Researcher: The target is a putative PIN-family toxin from a toxin-antitoxin system, in a bacterium of the order Burkholderiales. PIN domains are typically nucleases with a cluster of acidic residues at the active site. The sequence here may be one domain of the protein.
Target sequence: MTPAPLPAVVLDTNVLLDWLVFRDPEVLHIADAVTSGRLCWIATHSMRDELERVLTYEWIAARQPDSLHIAAIWERYAHTQEPPAPRAPMRCGDPDDQKFIDLAVARGAQWLLTKDRELLKLAKRARLRGVAVLRPADWQDSAADPRSGSQGAEQ
The binder is a nanobody, numbered straight along its chain rather than by an antibody scheme.
Starting nanobody: QVQLVESGGGLVQAGGSLTLSCVASGRLSSNNVMGWFRQAPGKEREFVAAISLSSGNTNYADSVKGRFTISRDDAKNTVYLQMNSLKPEETAVYYCAAWHYRGPPSPGRKNDYWGQGTQVTVSS

This is the structural model for those sequences.
């Protein structure tokens, strides 16, 4: 599998819950970028398994998520990666979150979007490998402003 | 090494209101969810309400929607349950819990935390 040439993103499971279950406005710009083809959402089978498992837990199921719709979104927009990513050279303090940074580094994702403090602590080391680890609120859709960071045009 | 301490339980008449508080001492992960469960005599513990510590998104059991509100004060590591229009069948011990969003809160699960419970009694 070659690295994706388009801007690829890895989304942790909590961000997916915000998008697909809670409909949190804070992630709508990310969801729009994925569904419009401006971001390439990459994932693995184990990440899908985790999402599907979490959707069954009582505290999530009380929201009555539309599991058929969520599966359809995954099938249409997630680019499932094979083979499994090798371990990245940085270690997440939460071992259950390691798979997200492993994939981002191995496939050259431009972003890993997460609210997890243990993943966010890796941001400096991940940046040396070309991966920006950001909170969803800090992600800016550069396609909506093709001159993002264009202060040089005024100065 | 997280401890959860509930307060605010007591006796209230049907139709009345109570606010429960749960203070977390120790470090919780941004991957944690905090919430409330209740156990009436002779019944299994059941989910009441939850709030995500990373997003603030809330969830409620159908039986309490529109009457109960969960909220959090991040600065105080405290979660509140505002209970309005209480019914006698809501008499129970209310437990605060903190758990990782990837699993259900359950006995013996590593890093799930439970308070000792606070009694709520709703008289008719």
């Amino acid at each position: 599998m070659t690295p994706a040439p388009l801007p690829a993103v890895v989304l942790d499971t909590n961000v997916l819950l915000d998008w697909l279950v809670f409909r949190d406005p804070e992630v709508l710009h990310i969801a729009d970028a994925v569904t419009s083809g401006r971001l390439c959402w990459i994932a693995t089978h184990s990440m899908r398994d985790e999402l599907e498992r979490v959707l069954t837990y009582e505290w999530i199921a009380a929201r009555q998520p539309d599991s058929l719709h969520i599966a359809a979104i995954w099938e249409r927009y997630a680019h499932t990666q094979e083979p499994p990513a090798p371990r990245a050279p940085m270690r997440c303090g939460d071992p259950d979150d390691q798979k997200f940074i492993d994939l981002a580094v191995a496939r050259g994702a431009q972003w890993l979007l997460t609210k997890d403090r243990e993943l966010l602590k890796l941001a400096k080391r991940a940046r040396l490998r070309g991966v920006a680890v950001l909170r969803p609120a800090d992600w800016q859709d550069s396609a909506a402003d093709p001159r993002s960071g264009s202060q040089g045009a005024e100065q | 090494q997280v401890q959860l301490v509930e307060s605010g339980g007591g006796l209230v008449q049907a139709g009345g209101s109570l606010t429960l508080s749960c203070v977390a001492s120790g470090r919780l992960s941004s991957n944690n969810v905090m919430g409330w469960f209740r156990q009436a005599p002779g019944k299994e513990r059941e989910f009441v309400a939850a709030i995500s510590l990373s997003s603030g998104n809330t969830n409620y059991a159908d039986s309490v929607k529109g009457r109960f509100t969960i909220s959090r004060d991040d600065a105080k590591n405290t979660v509140y349950l505002q209970m309005n229009s209480l019914k006698p069948e809501e008499t129970a011990v209310y437990y605060c819990a903190a758990w990782h969003y990837r699993g259900p809160p359950s006995p013996g699960r590593k890093n799930d935390y439970w308070g000792q419970g606070t009694q709520v009694t709703v008289s008719s």
What does the site look like?

Modeller: It is an acidic patch beside an aromatic one. Target Asp94, Asp96, Asp97, Asp116 and Glu50 supply negative charge, with Asp18 and Asp24 at one side. Target Trp59, Tyr57 and Phe22 offer rings, and Lys115 and Arg117 add some positive charge. The starting nanobody reaches the site with all three binding loops, CDR1 to CDR3, plus framework Phe47, which lies against target Trp59. Structures and shifts in binding are all computed here; none of them is measured.

Researcher: The first change is p.Pro104Ala, in CDR3. What happens when the proline ring becomes a single methyl group?

Modeller: Predicted affinity stays about the same, so the starting design remains the working design. Binder Pro104 lies against target Tyr57, and Ala104 still does. Nearby, the backbone of binder Gly103 gains a hydrogen bond to target Trp59, while that of binder Arg102 loses one to Tyr57. The near-even trade probably explains the flat result.

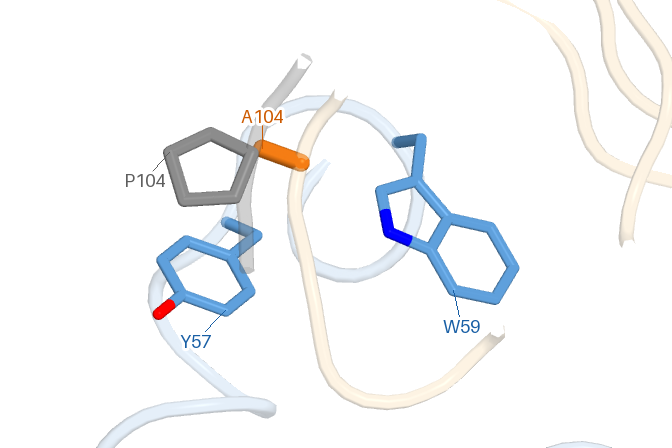
p.Pro104Ala beside target Tyr57 and Trp59, with the old side chain in gray, the new one in orange and the target's residues in blue. Dashes in these pictures mark polar contacts in a single prediction; the discussion ignores those that don't recur across predictions.

Researcher: Next is p.Asn57Tyr, in CDR2, putting a large aromatic ring where a small amide sits.

Modeller: Predicted affinity decreases greatly, and the change is dropped. In the working design, binder Asn57 hydrogen-bonds to target Asp18 and Asp24 and lies against Phe22. With Tyr57 in the binder, the model no longer settles on a dependable arrangement. The likely reason is size: tyrosine is much bulkier than the asparagine that fits among these residues.

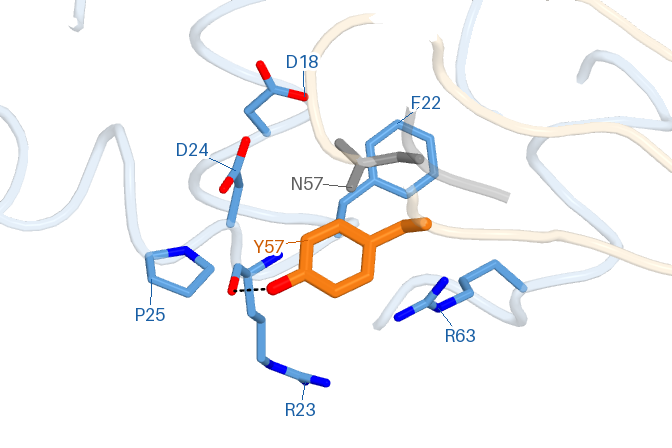
p.Asn57Tyr near target Asp18, Phe22, Asp24 and Arg63.

Researcher: Now two neighbors in CDR3 change together, p.Gly103Thr and p.Pro104Tyr. How does this candidate do?

Modeller: It falls far behind: predicted affinity decreases greatly, and the working design stays as it is. Binder Gly103 makes only slight contact with target Tyr57 and Trp59, and binder Pro104 rests on Tyr57. The candidate's placement is too uncertain to show what replaces them. Both new side chains are larger, so crowding is a reasonable suspicion, but the pair can't be split.

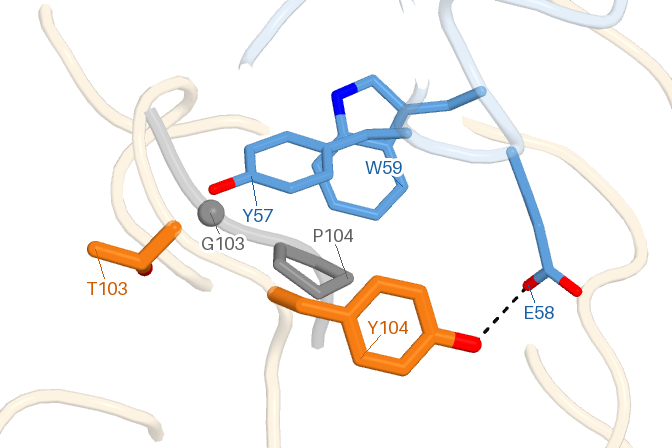
p.Gly103Thr and p.Pro104Tyr beside target Tyr57, Glu58 and Trp59.

Researcher: What about p.Val33Ile in CDR1 with p.Tyr101Val in CDR3? One adds a carbon, and the other removes a ring.

Modeller: Predicted affinity decreases greatly, so neither change is kept. Binder Val33 packs against target Trp59. Binder Tyr101 covers more ground, touching target Thr13, Asn14, Leu17 and Trp59. Once both change, no reliable pose emerges. Valine has neither the ring nor the hydroxyl of tyrosine, which may matter here, though Ile33 could share the blame.

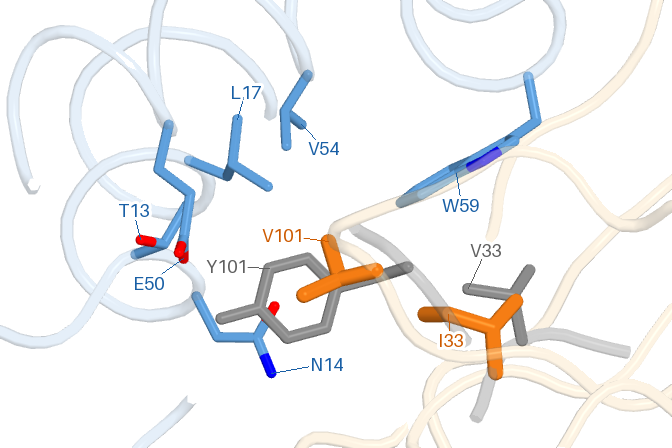
p.Val33Ile and p.Tyr101Val near target Thr13, Asn14, Leu17 and Trp59.

Researcher: The next candidate changes two CDR2 residues side by side, p.Thr58His and p.Asn59Tyr.

Modeller: This is another large decrease in predicted affinity, and the working design is unchanged. The side chain of binder Asn59 hydrogen-bonds to the backbone of target Trp59, Ile60 and Arg63, while the backbone of binder Thr58 bonds to Arg63. The prediction for the candidate is too unsure to confirm either. Tyrosine lacks asparagine's compact amide, a plausible cause, but His58 arrives with it.

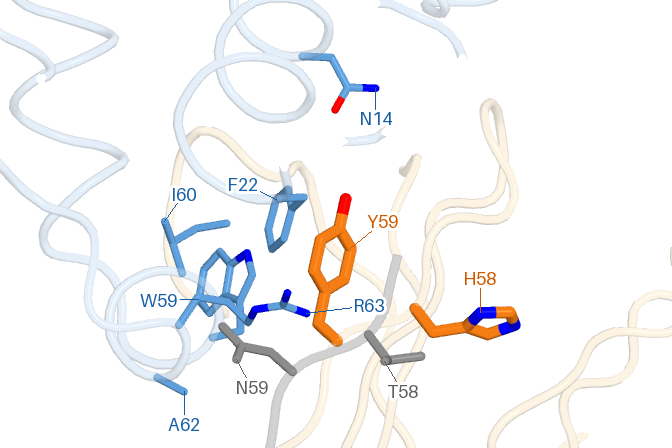
p.Thr58His and p.Asn59Tyr near target Trp59, Ile60, Ala62 and Arg63.

Researcher: Consider p.Gly103Lys and p.Arg109Gly, both in CDR3. A positive charge appears at one position and disappears at the other.

Modeller: Predicted affinity increases, and both changes carry forward into a new working design. Binder Lys103 forms a salt bridge with target Asp96, where Gly103 had almost no contact. Position 109 has no steady contact with the target before or after. Opposite charges meeting at Asp96 probably help, but Gly109 is never tested alone, so its share stays open. Binder Tyr101 also gains a hydrogen bond to target Asp12.

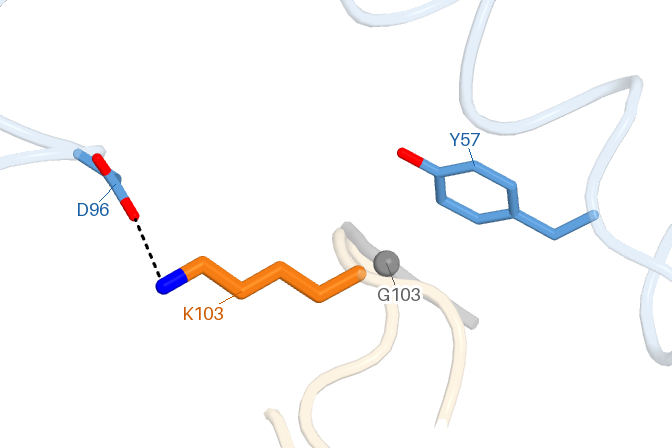
p.Gly103Lys near target Tyr57 and Asp96.

Researcher: On that design, p.Asn59Arg in CDR2 joins p.Tyr101Arg in CDR3, adding two positive charges near an acidic site.

Modeller: Predicted affinity decreases greatly, and the Lys103 and Gly109 design stays in place. Here binder Asn59 bonds to the backbone of target Trp59, and binder Tyr101 bonds to target Asp12 and Asn14 while packing on Trp59. The model finds no trustworthy pose for the double arginine candidate. Added positive charge evidently isn't enough by itself; arginine is long and lacks tyrosine's ring, which may be part of the problem.

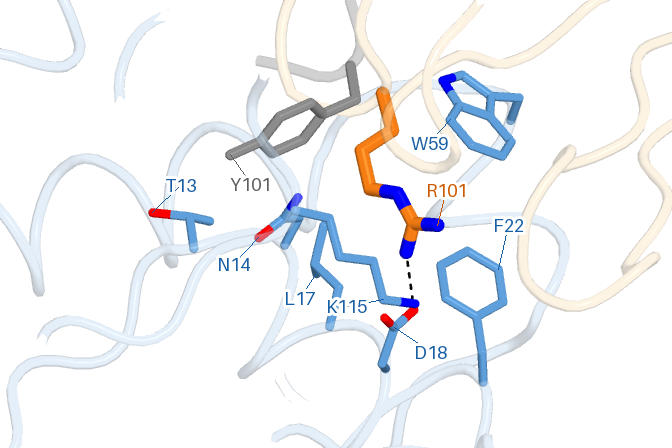
p.Tyr101Arg near target Thr13, Asn14, Leu17 and Trp59.

Researcher: Then p.Ser55Gly in CDR2 and p.Pro105Phe in CDR3: one side chain is removed and a large ring is added elsewhere.

Modeller: Predicted affinity decreases, though less severely than for the double arginine candidate, and the working design holds. Binder Ser55 only grazes target Asp18, Asp24 and Lys115, and Gly55 keeps just a trace of Lys115. Binder Phe105 finds no steady partner, whereas Pro105 lightly touches target Trp59. These contacts are too slight to explain the drop or to divide it between the two changes.

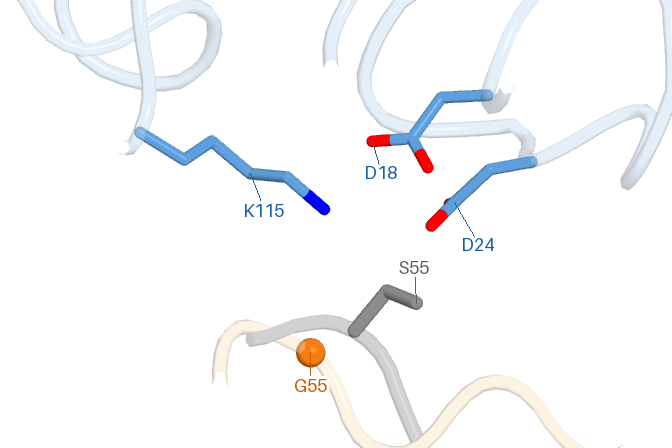
p.Ser55Gly near target Asp18, Asp24 and Lys115.

Researcher: Two CDR3 neighbors change next, p.Tyr101Arg and p.Arg102His. The arginine effectively moves over by one position.

Modeller: Predicted affinity decreases greatly, and the candidate is set aside. Binder Arg102 forms salt bridges with target Glu50, Asp94 and Asp97, and with histidine in its place the pose is no longer dependable. Histidine is shorter and often uncharged, so it is probably a poorer match for three acids. Arg101 changes at the same time, so the loss can't be assigned to either.

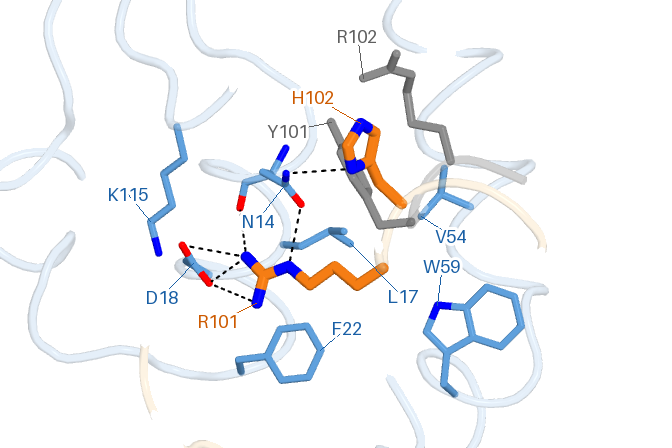
p.Tyr101Arg and p.Arg102His near target Asn14, Leu17, Val54 and Trp59.

Researcher: What do p.Ser55Asp in CDR2 and p.Arg102Val in CDR3 do together?

Modeller: They bring a large decrease in predicted affinity, so the working design keeps Ser55 and Arg102. Again the model can't place the candidate with confidence. Charge offers a likely reason on both sides: Asp55 would put a negative group near target Asp18 and Asp24, and Val102 can't pair with Glu50, Asp94 or Asp97. Which matters more is unknown.

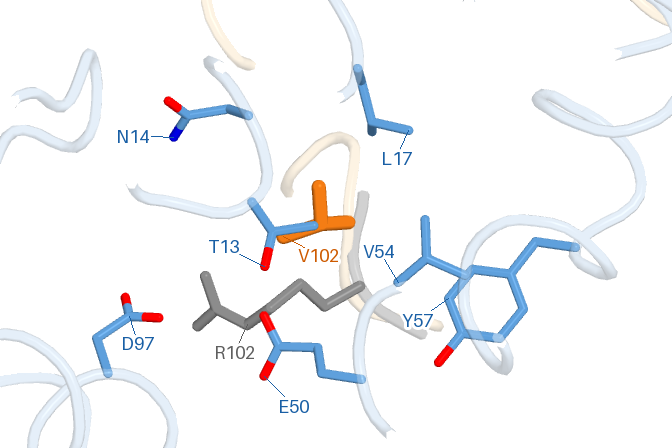
p.Arg102Val near target Glu50, Val54, Tyr57 and Asp97.

Researcher: Back in CDR3, p.Tyr101Ser comes with p.Pro104Ile. The first is smaller and still polar, the second greasy and branched.

Modeller: Predicted affinity decreases greatly, and neither change is adopted. The working design has binder Tyr101 on target Asn14 and Trp59, and binder Pro104 on Tyr57. The candidate has no firm pose in which to look for those contacts. Losing the tyrosine ring might be the cause, or the isoleucine might; this pair alone can't say.

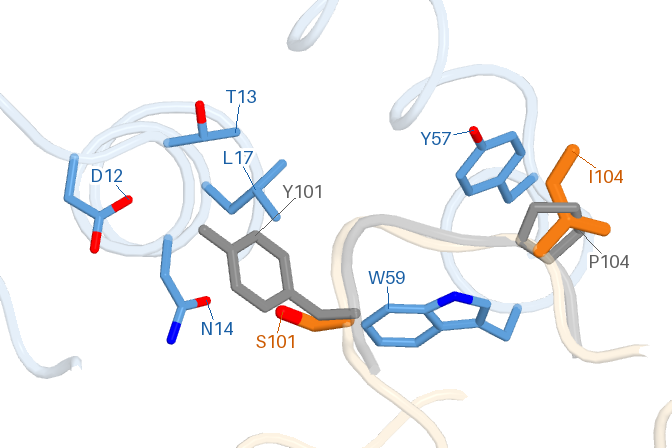
p.Tyr101Ser and p.Pro104Ile laid onto the earlier design's pose, near target Asn14, Leu17, Tyr57 and Trp59.

Researcher: The same serine returns with a different partner, p.Tyr101Ser and p.Pro104Glu. Now position 104 is acidic.

Modeller: Predicted affinity increases greatly, and both changes join the working design. Binder Ser101 gives up target Asp12, Thr13 and Leu17 but keeps a hydrogen bond to Asn14 and contact with Trp59. Binder Glu104 still lies on target Tyr57, despite sitting close to the like-charged Glu58. In CDR1, binder Ser30 gains a bond to the backbone of target Arg117, and binder Asn31 gains one to Asn14. Beside Ser101, then, glutamate is predicted to be far better than isoleucine. Its polarity may suit this spot, but the contacts don't account for so large a gap, and Ser101 alone is untested.

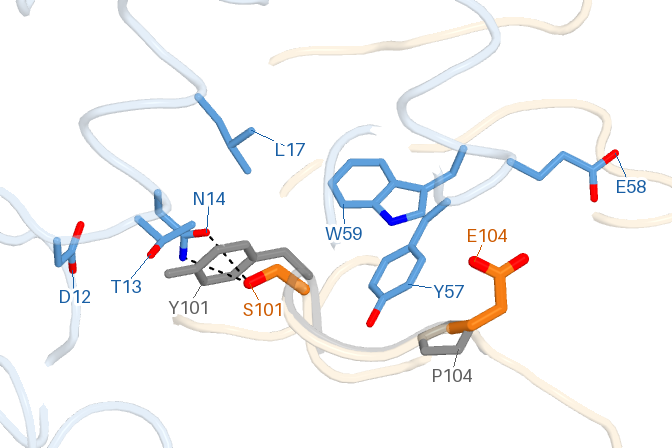
p.Tyr101Ser and p.Pro104Glu near target Asn14, Tyr57, Glu58 and Trp59.

Researcher: A subtle one follows, p.Leu28Ile in CDR1. The two side chains have the same atoms, branched differently.

Modeller: Predicted affinity decreases greatly, and Leu28 stays. The backbone of binder Leu28 hydrogen-bonds to target Arg117, a bond missing with Ile28, and binder Asn31 loses its bond to target Asn14. Yet binder Arg102 gains a salt bridge with Asp94, and binder Glu104 a bond to the backbone of Glu58. The contacts don't explain so large a drop.

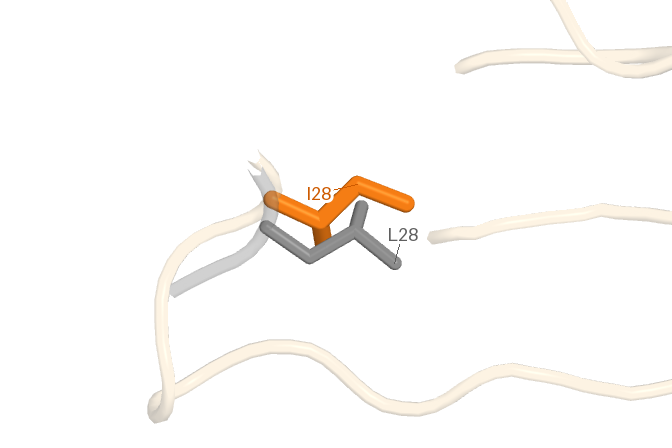
p.Leu28Ile, with no target residue close enough to be drawn.

Researcher: In CDR2, p.Ser52Thr adds one methyl group and keeps the hydroxyl. Does so small a change register?

Modeller: It does: predicted affinity increases, and Thr52 enters the working design. Binder Ser52 has no steady contact with the target, whereas Thr52 packs against target Phe22 and Trp59. The extra methyl group probably supplies that nonpolar contact. Binder Ser55 also gains a hydrogen bond to target Lys115.

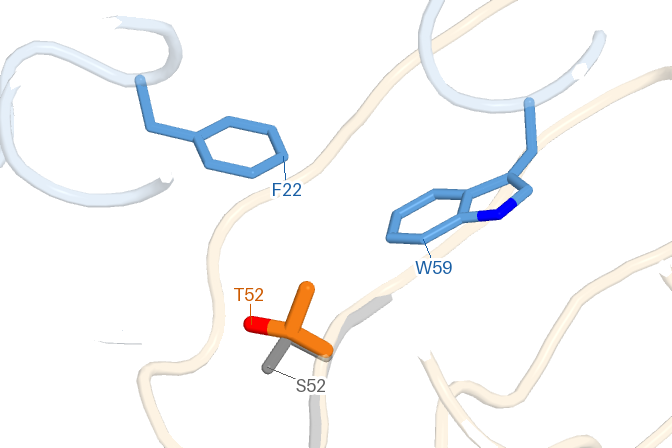
p.Ser52Thr near target Phe22 and Trp59.

Researcher: With Thr52 in place, the next candidate carries p.Ser30Arg in CDR1 and p.Thr58Ser in CDR2.

Modeller: Predicted affinity decreases, and the working design is retained. Binder Arg30 does find acids, forming salt bridges with target Asp94 and Asp96. But Ser30's bonds to the backbone of target Lys115 and Arg117 are gone, and binder Asn31 loses Asn14, Asp94 and Asp97. The new charge pairing probably doesn't repay those losses. Binder Ser58 keeps the backbone bond to target Arg63, so nothing visible counts against it.

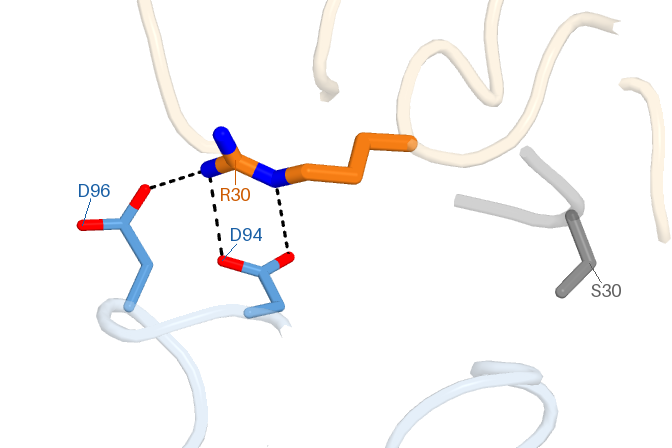
p.Ser30Arg near target Asp94 and Asp96, with the old binder laid onto the new pose.

Researcher: What about p.Ser55Gln, in CDR2, a longer side chain that is still polar?

Modeller: Predicted affinity decreases greatly, and Ser55 remains. Binder Ser55 bonds to target Asp18 and Lys115. Gln55 instead bonds to target Glu26 and packs on Lys115, losing Asp18. Its greater length seems to carry the polar group past the partners serine reaches, so polarity without the right size looks insufficient.

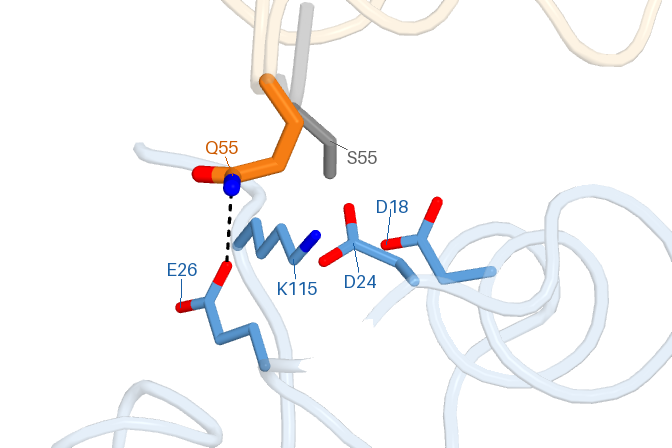
p.Ser55Gln near target Asp18, Asp24, Glu26 and Lys115.

Researcher: And p.Ser30Arg by itself, leaving Thr58 alone?

Modeller: Predicted affinity decreases greatly, so Ser30 stays. Binder Arg30 makes a salt bridge with target Asp94, and binder Arg102 gains one with Asp116. Still, Ser30's bonds to the backbone of Lys115 and Arg117 vanish, along with Asn31's bonds to Asn14, Asp94 and Asp97. The arginine alone is enough for a large predicted loss, probably because its bulk and charge disturb a well-matched polar cluster.

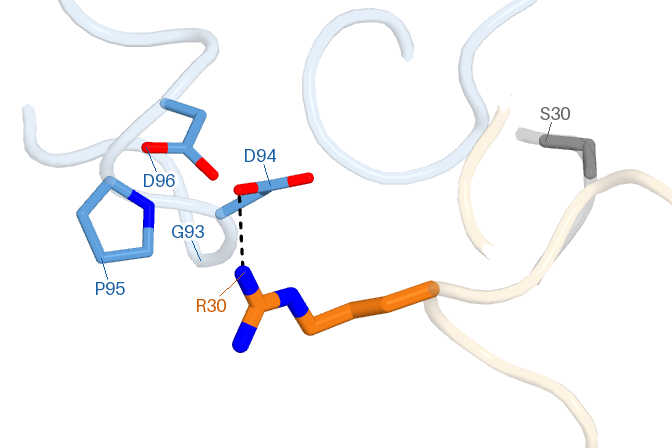
p.Ser30Arg near target Gly93, Asp94, Pro95 and Asp96, with the old binder laid onto the new pose.

Researcher: Which design stands at the end?

Modeller: The one with Thr52, Ser101, Lys103, Glu104 and Gly109. Its predicted affinity is far higher than the starting design's, and its modelled interface is confident.
Final nanobody: QVQLVESGGGLVQAGGSLTLSCVASGRLSSNNVMGWFRQAPGKEREFVAAITLSSGNTNYADSVKGRFTISRDDAKNTVYLQMNSLKPEETAVYYCAAWHSRKEPSPGGKNDYWGQGTQVTVSS

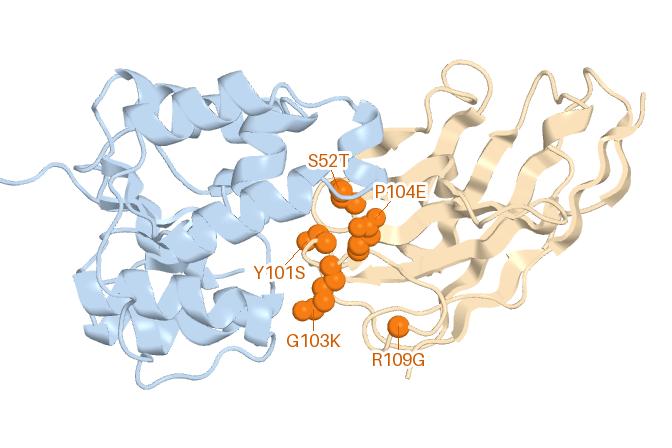
The whole final complex, with the target in pale blue, the binder in pale orange and the side chains that differ from the start as orange spheres.

Researcher: So what does this target want from a binder?

Modeller: The predictions favor small polar side chains around the rim. In CDR1, that means Ser30 and Asn31 for the stretch from target Asp94 to Arg117; arginine at 30 is best avoided, even though it finds acids. Leu28 is favored over isoleucine, for reasons the contacts don't show.

In CDR2, they favor Asn57 and Ser55 facing target Asp18, with tyrosine avoided at 57 and glutamine at 55. Glycine and aspartate at 55 also do poorly, but only alongside other changes. Asn59 suits the backbone around target Trp59; tyrosine and arginine there fail only in pairs. Thr52 adds a small nonpolar contact with Phe22 and Trp59.

In CDR3, positive charge is favored where it meets acids directly: Arg102 with target Glu50 and Asp97, and Lys103 with Asp96. Support for both comes from paired changes. Position 104 tolerates alanine in place of proline in the starting design, and beside Ser101 it strongly favors glutamate over isoleucine. Ser101 itself does well only with that glutamate, while valine and arginine at 101 do badly in every pair tried.

The broad lesson is to match size and charge to the immediate neighbors. An acidic site doesn't reward positive charge just anywhere, and a new contact can cost more than it brings. All of this describes what the predictions favor; whether any of these designs binds is unknown.